# Designing a nanobody against a DUF488 domain-containing protein

The target is a DUF488 domain-containing protein from Alphaproteobacteria.

Target sequence: MQIVTIGYEGATPEAFDRALLDAGVEMVVDVRAMAISRRKGFAKTALRERLASHGINYLHLKGLGDPKPGREAARAGDFARFQRIFGAHMRTCEALADLAILKDLVARQIIALVCYEANAAECHRTVVARAVASSCDCEIVHLGLSGGARIERRRADHRAGEGLAAA

Starting nanobody, numbered sequentially along the chain: QVQLQESGGGLVQAGGSLRLSCKASGITSLLLAMTWYRQAPGKERELVALITSSGITHTVDSVKGRFTISRDNVQNTVYLEMNNLKPEDTAVYYCNAILLGINRNYWGQGTQVTVSS

Here is the predicted structure of the unmutated complex.
């Protein structure tokens, strides 16, 4: 079982779409708090329509988005503060509901989590991917736009599995 | 048009049980999940339980072990079985549906649950 992640920072729409197709992605789950972008082709409607032309489904799970204080902390390089803020967010009802939907989807098809940052280590999508992986033995595949991928193997967490992340 | 109709609310003594129902109609795209929310007077609406299209459930800690969400695919109906009810469970309970494509949330009109001490 695997979950894919990809960021569109510095991407052309063509390179982004090719990376998804090459990885066999069947559905993009947009985990941006706001599915808007000044980058051509990455606002919600443009992205959804273009992915549909490739046979790729689109779903926006905004409950898995990084809240504004978390985004500000990450931009400031304060990743400890980002982890605390986003960790707390992942315990909210909104996030837990969307996480349950995401776990259901990942069990049935190849899902790519999409947000802005090119570096997955700087992005909340990695926290989300790890929360999914805590309930299964799954491989996290972080796509790079230059054709590379970073693979992160996760073993299932046998503690209860309630989807609550450690703060 | 997606329409949600809640029923099964009422007045019950503490320790009692109720079963809420939410019948969905007019679904034209893939239904991803059905949820129950509640709103007590003067408080914000809060999630109670969620069930996905494949039957994965999530129940919030405050009601875990007391409330169970379930669904009947034949009747397009989602249930919330509420046991060992407490006065703090008093609220208007709302059904919500989440559909594929446009991440739309559809809401019912709500059903009142009142738990007397």
């Amino acid at each position: 079982m695997q979950i894919v992640t990809i960021g569109y920072e510095g991407a052309t729409p063509e390179a982004f779409d090719r990376a998804l197709l090459d990885a066999g992605v069947e559905m993009v789950v947009d985990v941006r708090a706001m599915a808007i972008s000044r980058r051509k082709g990455f606002a919600k409607t443009a992205l959804r329509e273009r992915l549909a032309s490739h046979g790729i489904n689109y779903l926006h799970l905004k409950g898995l988005g990084d809240p504004k204080p978390g985004r500000e902390a990450a931009r400031a390089g304060d990743f400890a503060r980002f982890q605390r803020i986003f960790g707390a967010h992942m315990r909210t009802c909104e996030a837990l509901a969307d996480l349950a939907i995401l776990k259901d989807l990942v069990a049935r098809q190849i899902i790519a989590l999409v947000c802005y940052e090119a570096n997955a280590a700087e992005c909340h999508r990695t926290v989300v991917a790890r929360a999914v992986a805590s309930s299964c033995d799954c491989e996290i595949v972080h796509l790079g736009l230059s054709g590379g991928a970073r693979i992160e193997r996760r073993r299932a967490d046998h503690r209860a599995g309630e989807g609550l992340a450690a703060a | 048009q997606v329409q949600l109709q809640e029923s099964g609310g009422g007045l019950v003594q503490a320790g009692g049980s109720l079963r809420l129902s939410c019948k969905a109609s007019g679904i034209t795209s893939l239904l991803l999940a059905m949820t129950w929310y509640r709103q007590a007077p003067g408080k914000e609406r809060e999630l109670v339980a969620l069930i996905t299209s494949s039957g994965i459930t999530h129940t919030v800690d405050s009601v875990k072990g007391r409330f169970t969400i379930s669904r009947d695919n034949v009747q397009n109906t989602v249930y919330l079985e509420m046991n060992n009810l407490k006065p703090e469970d008093t609220a208007v309970y709302y059904c919500n549906a989440i559909l594929l494509g446009i991440n739309r949330n559809y809401w019912g009109q709500g059903t009142q649950v009142t738990v007397s001490s």

All structures and all gains or losses in binding described here are computational predictions, unchecked by experiment.

## CDR1 and CDR2 along the target helix

Round 1 makes the replacements p.Ala33Asp, p.Ser53Lys and p.Ser54Ile in the nanobody. In CDR1, Ala33 rests against target Ile101. In CDR2, Ser53 grazes target Asp104 and Arg108, and Ser54 hydrogen-bonds to that aspartate. The variant scores below the starting design, which remains the incumbent. It has no reliable pose, but a carboxylate beside isoleucine and the removal of a hydrogen-bonding hydroxyl are both plausible costs.

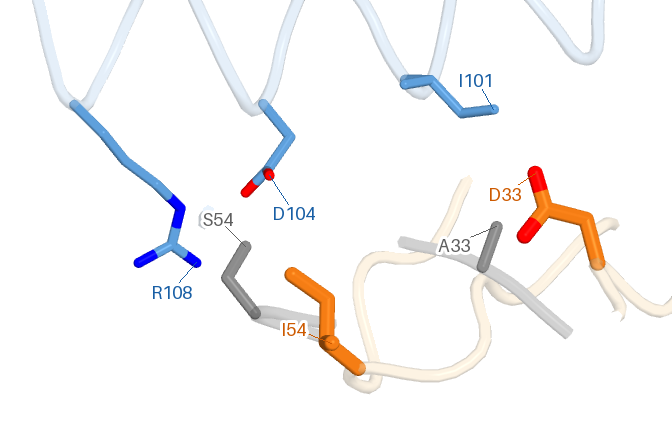
Replacements p.Ala33Asp and p.Ser54Ile near target Ile101, Asp104 and Arg108, with old side chains gray, new ones orange and target residues blue. These views use one predicted model apiece and draw its polar contacts as dashes; the text counts only contacts that most of the models share.

Round 2 alters CDR2 with p.Leu50Glu, p.Thr52Ser and p.Ile56Thr. Leu50 contacts target Ala97, Thr52 contacts target Ala100 and Asp104, and Ile56 also leans on Asp104. The predicted effect is negative, and the model cannot place the variant with confidence. Each replacement reduces nonpolar surface, which probably suits this alanine-rich helix face poorly.

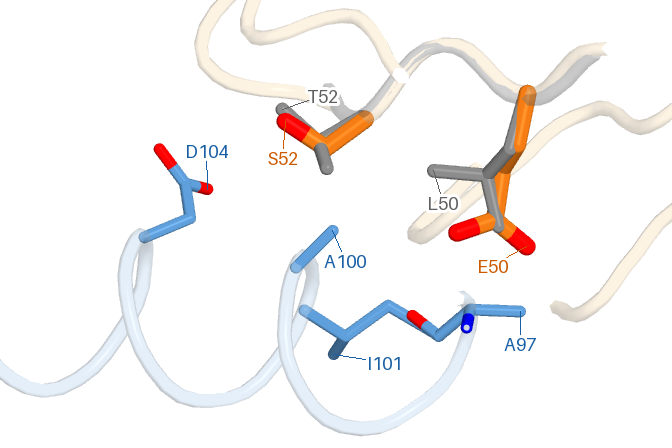
Replacements p.Leu50Glu and p.Thr52Ser, laid onto the earlier pose, near target Ala97, Ala100, Ile101 and Asp104.

Round 3 combines p.Ala33Phe, p.Ser54Ala and p.His58Tyr, at residues that meet target Ile101, Asp104 and Leu96, respectively. This design scores below the incumbent, with its orientation unresolved. A phenyl ring may not fit where a methyl group sat, and alanine cannot make the serine's hydrogen bond, but the effects cannot be separated.

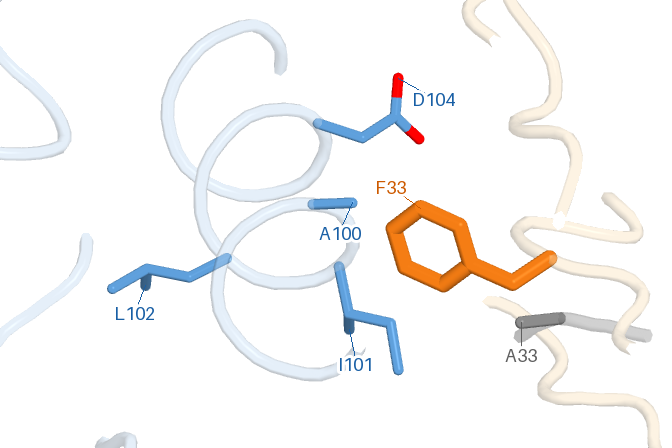
Replacement p.Ala33Phe near target Ala100, Ile101, Leu102 and Asp104.

Round 4 introduces p.Thr28Ile, p.Thr52Ala and p.Ser54Asn. Thr28 in CDR1 has no lasting contact, Thr52 lies against target Ala100 and Asp104, and Ser54 bonds to the latter. The predicted effect is negative. No dependable complex emerges, so it is only a conjecture that trimming Thr52 leaves a gap over the helix.

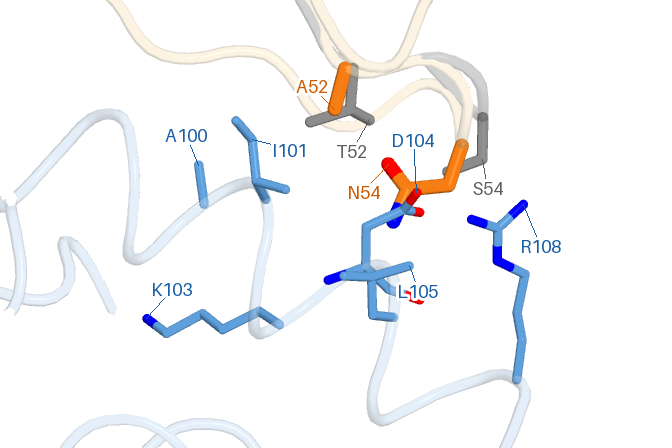
Replacements p.Thr52Ala and p.Ser54Asn, laid onto the earlier pose, near target Ala100, Ile101, Asp104 and Arg108.

Round 5 brings p.Ser54Arg, p.His58Phe and p.Arg104Pro. Ser54 bonds to target Asp104 and His58 touches target Leu96, while the nanobody's own Arg104, in CDR3, makes no steady contact. The variant scores far above the incumbent and takes its place, with all three replacements carried forward.

Arg54 hydrogen-bonds to target Asp104 through its backbone and lies along Asp104, Ala107 and Arg108. Phe58 covers target Cys93, Leu96 and Ala97. Pro104 stays off the interface, while the nanobody's Leu100 gains contact with target Met27 and Asn57. Broader coverage of the helix is a likely benefit, although no single replacement can take the credit.

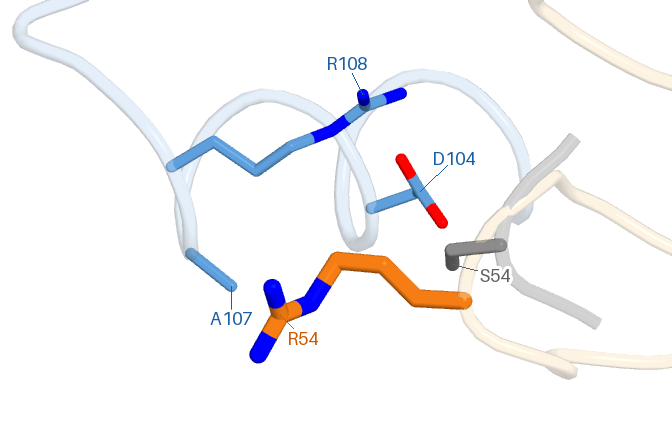
Replacement p.Ser54Arg near target Asp104, Ala107 and Arg108.

## The helix and the neighboring strands

Round 6 tests p.Ile56Phe, p.Phe58Leu and p.Leu100Ser. Ile56 spans target Ala100, Lys103 and Asp104, and Phe58 covers target Cys93, Leu96 and Ala97. Leu100 in CDR3 reaches target strand residues Met27, Asn57 and Leu59. The predicted effect is strongly negative.

The pose shifts: Phe56 keeps only target Ala100, Leu58 leaves target Ala97, and Ser100 disengages. Nanobody Leu32 moves from target Leu59 to Leu105, and Thr52 loses target Ala100 and Ile101. New contacts from Leu30 to target Arg108 and from Ser53 to target Asp104 evidently do not compensate. Losing leucine's hold on the strands may contribute.

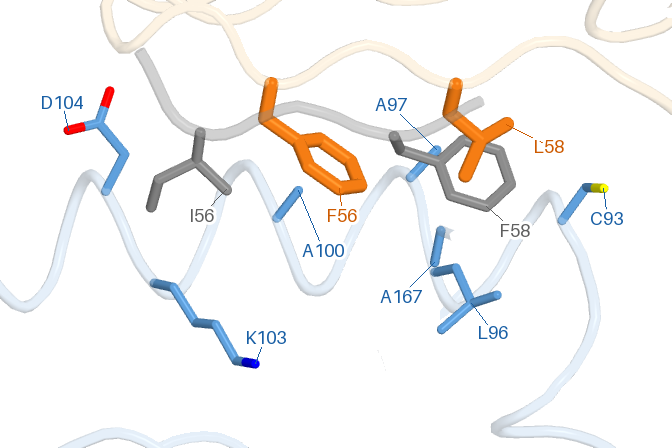
Replacements p.Phe58Leu and p.Ile56Phe near target Cys93, Leu96, Ala97, Ala100, Lys103 and Asp104.

Round 7 changes only the CDR1 residue that touches target Leu59, with p.Leu32Phe. The result falls far below the incumbent, and no convincing pose is found. Both side chains are hydrophobic, so shape is the likely problem: a rigid ring may not fit the space that a branched leucine occupies.

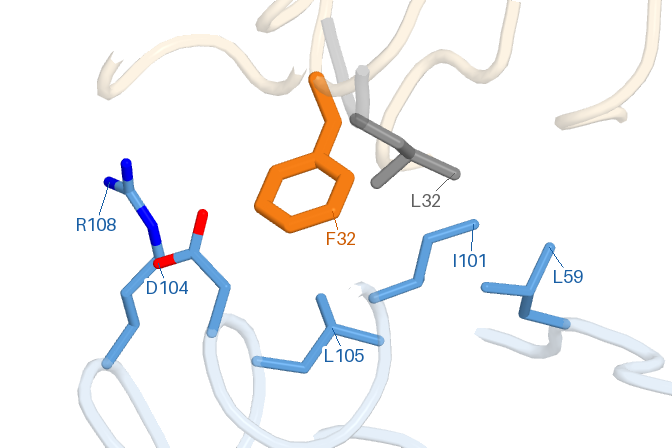
Replacement p.Leu32Phe near target Leu59, Ile101 and Leu105.

Round 8 places positive charges in CDR2 through p.Gly55Lys and p.Ile56Arg. Gly55 only brushes target Asp104, whereas Ile56 sits on target Ala100, Lys103 and Asp104. The predicted effect is large and negative.

Lys55 finds no stable partner, and Arg56 keeps target Ala100 and Lys103 but leaves Asp104. Although Ser53 gains a hydrogen bond to that aspartate, Arg54 loses its backbone bond to it and Thr52 loses target Ala100. Removing glycine may distort the loop, and target Lys103 may repel the new arginine.

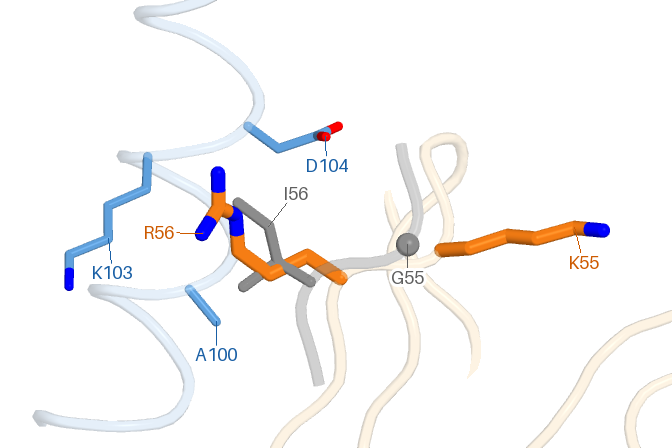
Replacements p.Ile56Arg and p.Gly55Lys near target Ala100, Lys103 and Asp104.

Round 9 pairs p.Ile98Phe with p.Leu99Val in CDR3. In the incumbent, Ile98 only skims target Ile101, and Leu99 has no consistent contact. The variant scores above the incumbent, and both replacements are kept. Phe98 reaches target Leu59, Leu61 and Ile101, while Val99 remains unengaged. The ring probably fills a hydrophobic space between strand and helix, though an indirect contribution from valine cannot be excluded.

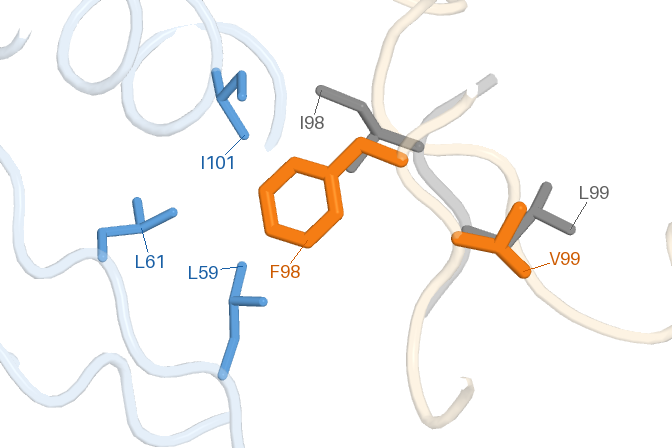
Replacements p.Ile98Phe and p.Leu99Val near target Leu59, Leu61 and Ile101.

## CDR2 from target Cys93 to Arg108

Round 10 applies p.Phe58Asn to the ring covering target Cys93, Leu96 and Ala97. The design scores far below the incumbent.

Asn58 still touches target Leu96 and Ala97 and hydrogen-bonds to the backbone of Cys93. Around target Asp104, a Ser53 hydrogen bond and an Arg54 salt bridge appear, while the hydrogen bonds from Thr52 and the Arg54 backbone disappear. The new polar contacts apparently cannot make up for these losses and for placing an amide on a nonpolar patch.

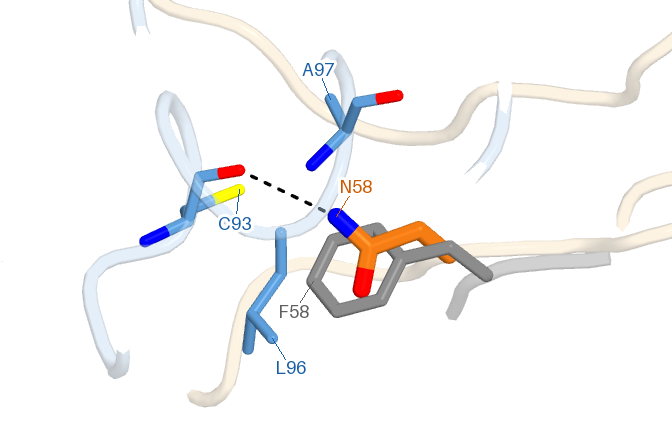
Replacement p.Phe58Asn near target Cys93, Leu96 and Ala97.

Round 11 consists of p.Leu50Phe, p.Thr52Ile and p.Ile56Val. Leu50 now contacts target Ile101, and Ile56 spans target Ala100, Lys103 and Asp104. Thr52 lies against target Ala100, Ile101 and Asp104 and hydrogen-bonds to the aspartate. The predicted effect is strongly negative, and the binding mode becomes uncertain. Isoleucine lacks threonine's hydroxyl and phenylalanine may crowd the helix, but neither explanation is tested alone.

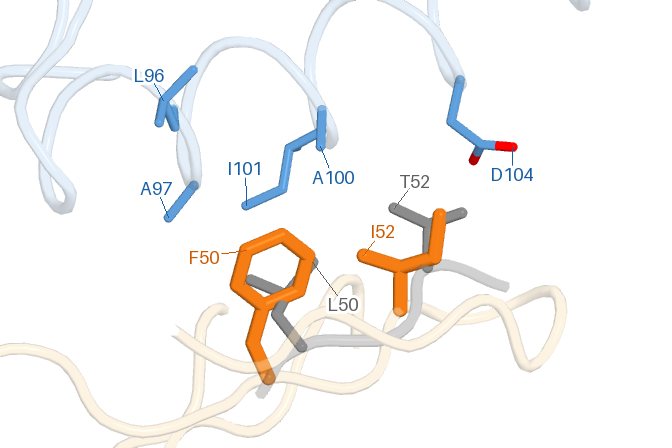
Replacements p.Thr52Ile and p.Leu50Phe near target Ala97, Ala100, Ile101 and Asp104.

Round 12 makes p.Ser53Pro, replacing a serine that currently hydrogen-bonds to target Arg108. The predicted effect is positive, and this variant becomes the incumbent. Pro53 only grazes target Asp104 and Arg108, but neighboring Arg54 now settles against target Ala107. Proline restricts the backbone, so it may hold CDR2 in a useful conformation that is worth more than the lost bond.

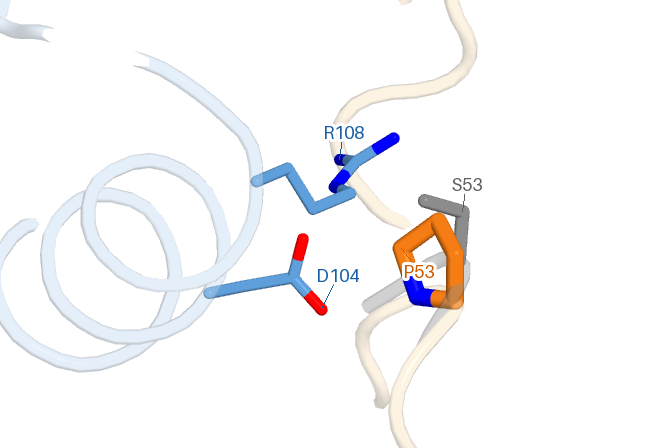
Replacement p.Ser53Pro near target Asp104 and Arg108.

## Aliphatic and aromatic contacts in CDR1 and CDR2

Round 13 joins p.Leu31Lys, p.Ile56Arg and p.Phe58Ala. Leu31 in CDR1 makes a glancing contact with target Arg108. Ile56 covers target Ala100, Lys103 and Asp104, and Phe58 covers target Cys93, Leu96 and Ala97. The variant scores far below the incumbent and lacks a trustworthy pose. It plausibly suffers both from lost nonpolar surface and from new positive charges near the target's own.

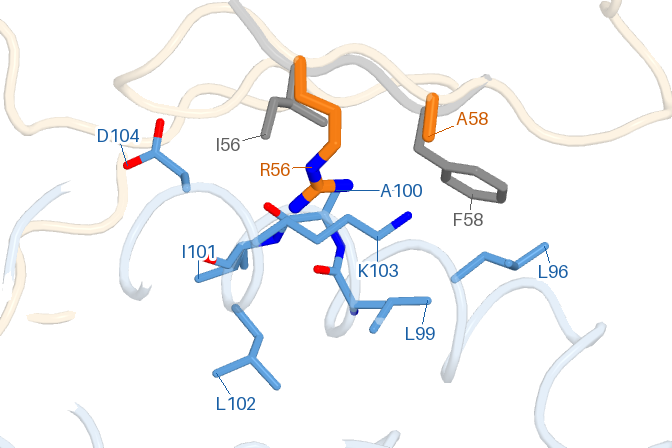
Replacements p.Ile56Arg and p.Phe58Ala, laid onto the earlier pose, near target Leu96, Ala100, Lys103 and Asp104.

Round 14 tests p.Leu30Ile at a CDR1 residue that lightly touches target Met27, Leu105, Arg108 and Gln109. The predicted effect is neutral, so Leu30 stays. Ile30 merely brushes target Asn57, which suggests that this peripheral position contributes little with either isomer.

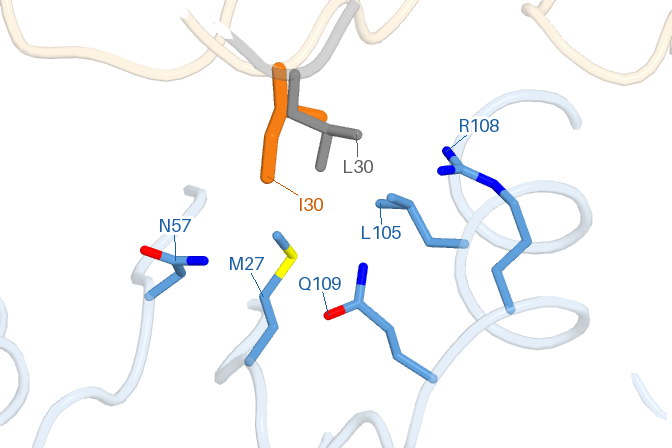
Replacement p.Leu30Ile near target Met27, Asn57, Leu105, Arg108 and Gln109.

Round 15 applies p.Phe58Leu by itself, over target Cys93, Leu96 and Ala97. It scores about level with the incumbent, and Phe58 is retained. Leu58 keeps target Leu96 and Ala97 but not Cys93, and nanobody Leu50 loses target Ile101. Set beside the asparagine result, this suggests that the site needs hydrophobic bulk more than aromaticity. It also points to the other replacements as the main liabilities in round 6, although the background has since changed.

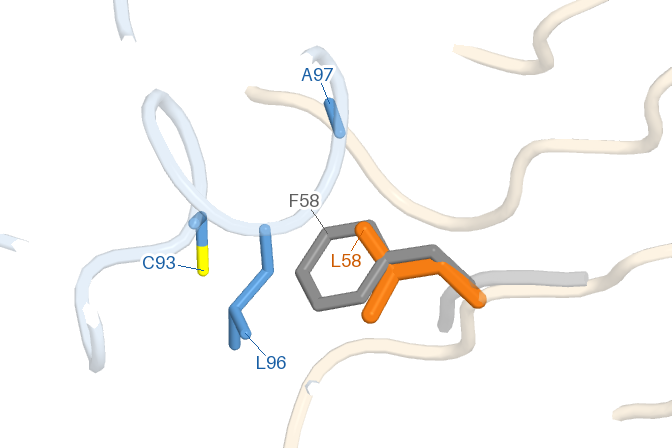
Replacement p.Phe58Leu near target Cys93, Leu96 and Ala97.

Round 16 makes p.Leu50Ile, where the leucine rests on target Ala97 and Ile101. The predicted effect is negligible, and the incumbent stands. Ile50 keeps the same partners, so either branched side chain appears to fit.

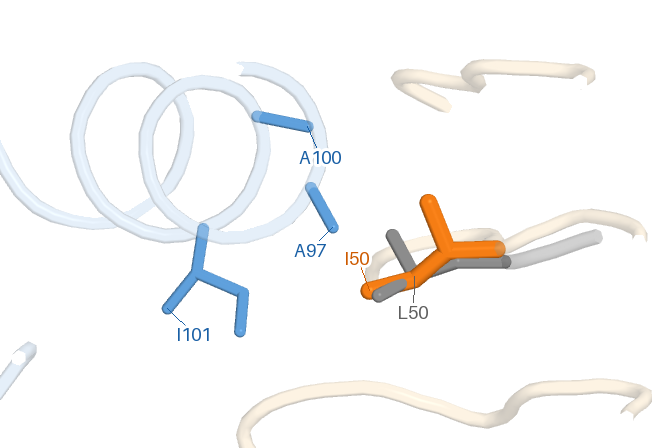
Replacement p.Leu50Ile near target Ala97, Ala100 and Ile101.

## The resulting complex

The best design is the variant from round 12, carrying p.Ser53Pro, p.Ser54Arg, p.His58Phe, p.Ile98Phe, p.Leu99Val and p.Arg104Pro. It scores far above the starting nanobody, and its interface is predicted with confidence.

Its sequence: QVQLQESGGGLVQAGGSLRLSCKASGITSLLLAMTWYRQAPGKERELVALITPRGITFTVDSVKGRFTISRDNVQNTVYLEMNNLKPEDTAVYYCNAFVLGINPNYWGQGTQVTVSS

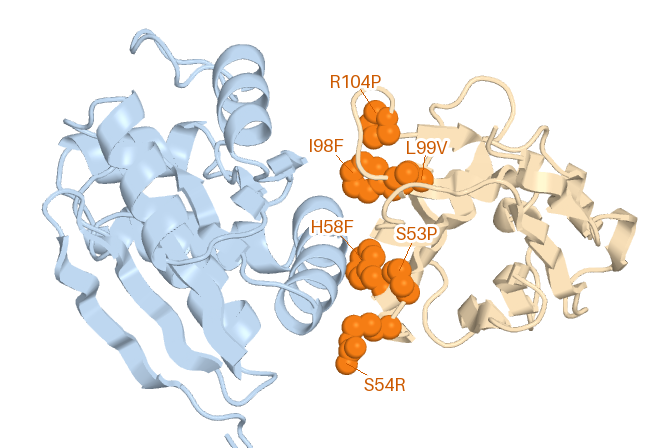
The whole final complex, with the target pale blue, the nanobody pale orange and the side chains that differ from the start as orange spheres.

## What this target wants from a binder

The predictions favor close nonpolar coverage of the target helix from Cys93 to Arg108. On the nanobody, that means phenylalanine or leucine at position 58 over target Leu96 and Ala97, and leucine or isoleucine at 50 against target Ala97 and Ile101. Ala33 and Ile56 complete this surface and are best retained, although their alternatives appear only in combinations.

Target Asp104 is the main polar partner, accepting hydrogen bonds from nanobody Thr52 and the backbone of Arg54. The favored loop also has proline at 53, with the Arg54 side chain extending toward target Ala107 and Arg108.

Beside the helix, the predictions favor hydrophobic side chains fitted to the target's strands: Leu32 between target Leu59 and Leu105, Phe98 against target Leu59, Leu61 and Ile101, and Leu100 on target Met27 and Asn57. Nanobody Val60 and Ile102 add contacts with target Cys93 and Arg48, respectively, but neither position is varied.

The clearest things to avoid are phenylalanine at nanobody position 32 and asparagine at 58, each strongly unfavorable alone. Combinations that add positive charge at 55 and 56, replace Thr52 or put serine at 100 also fare poorly. In these models, an extra hydrogen bond or salt bridge is no substitute for well-fitted nonpolar contact.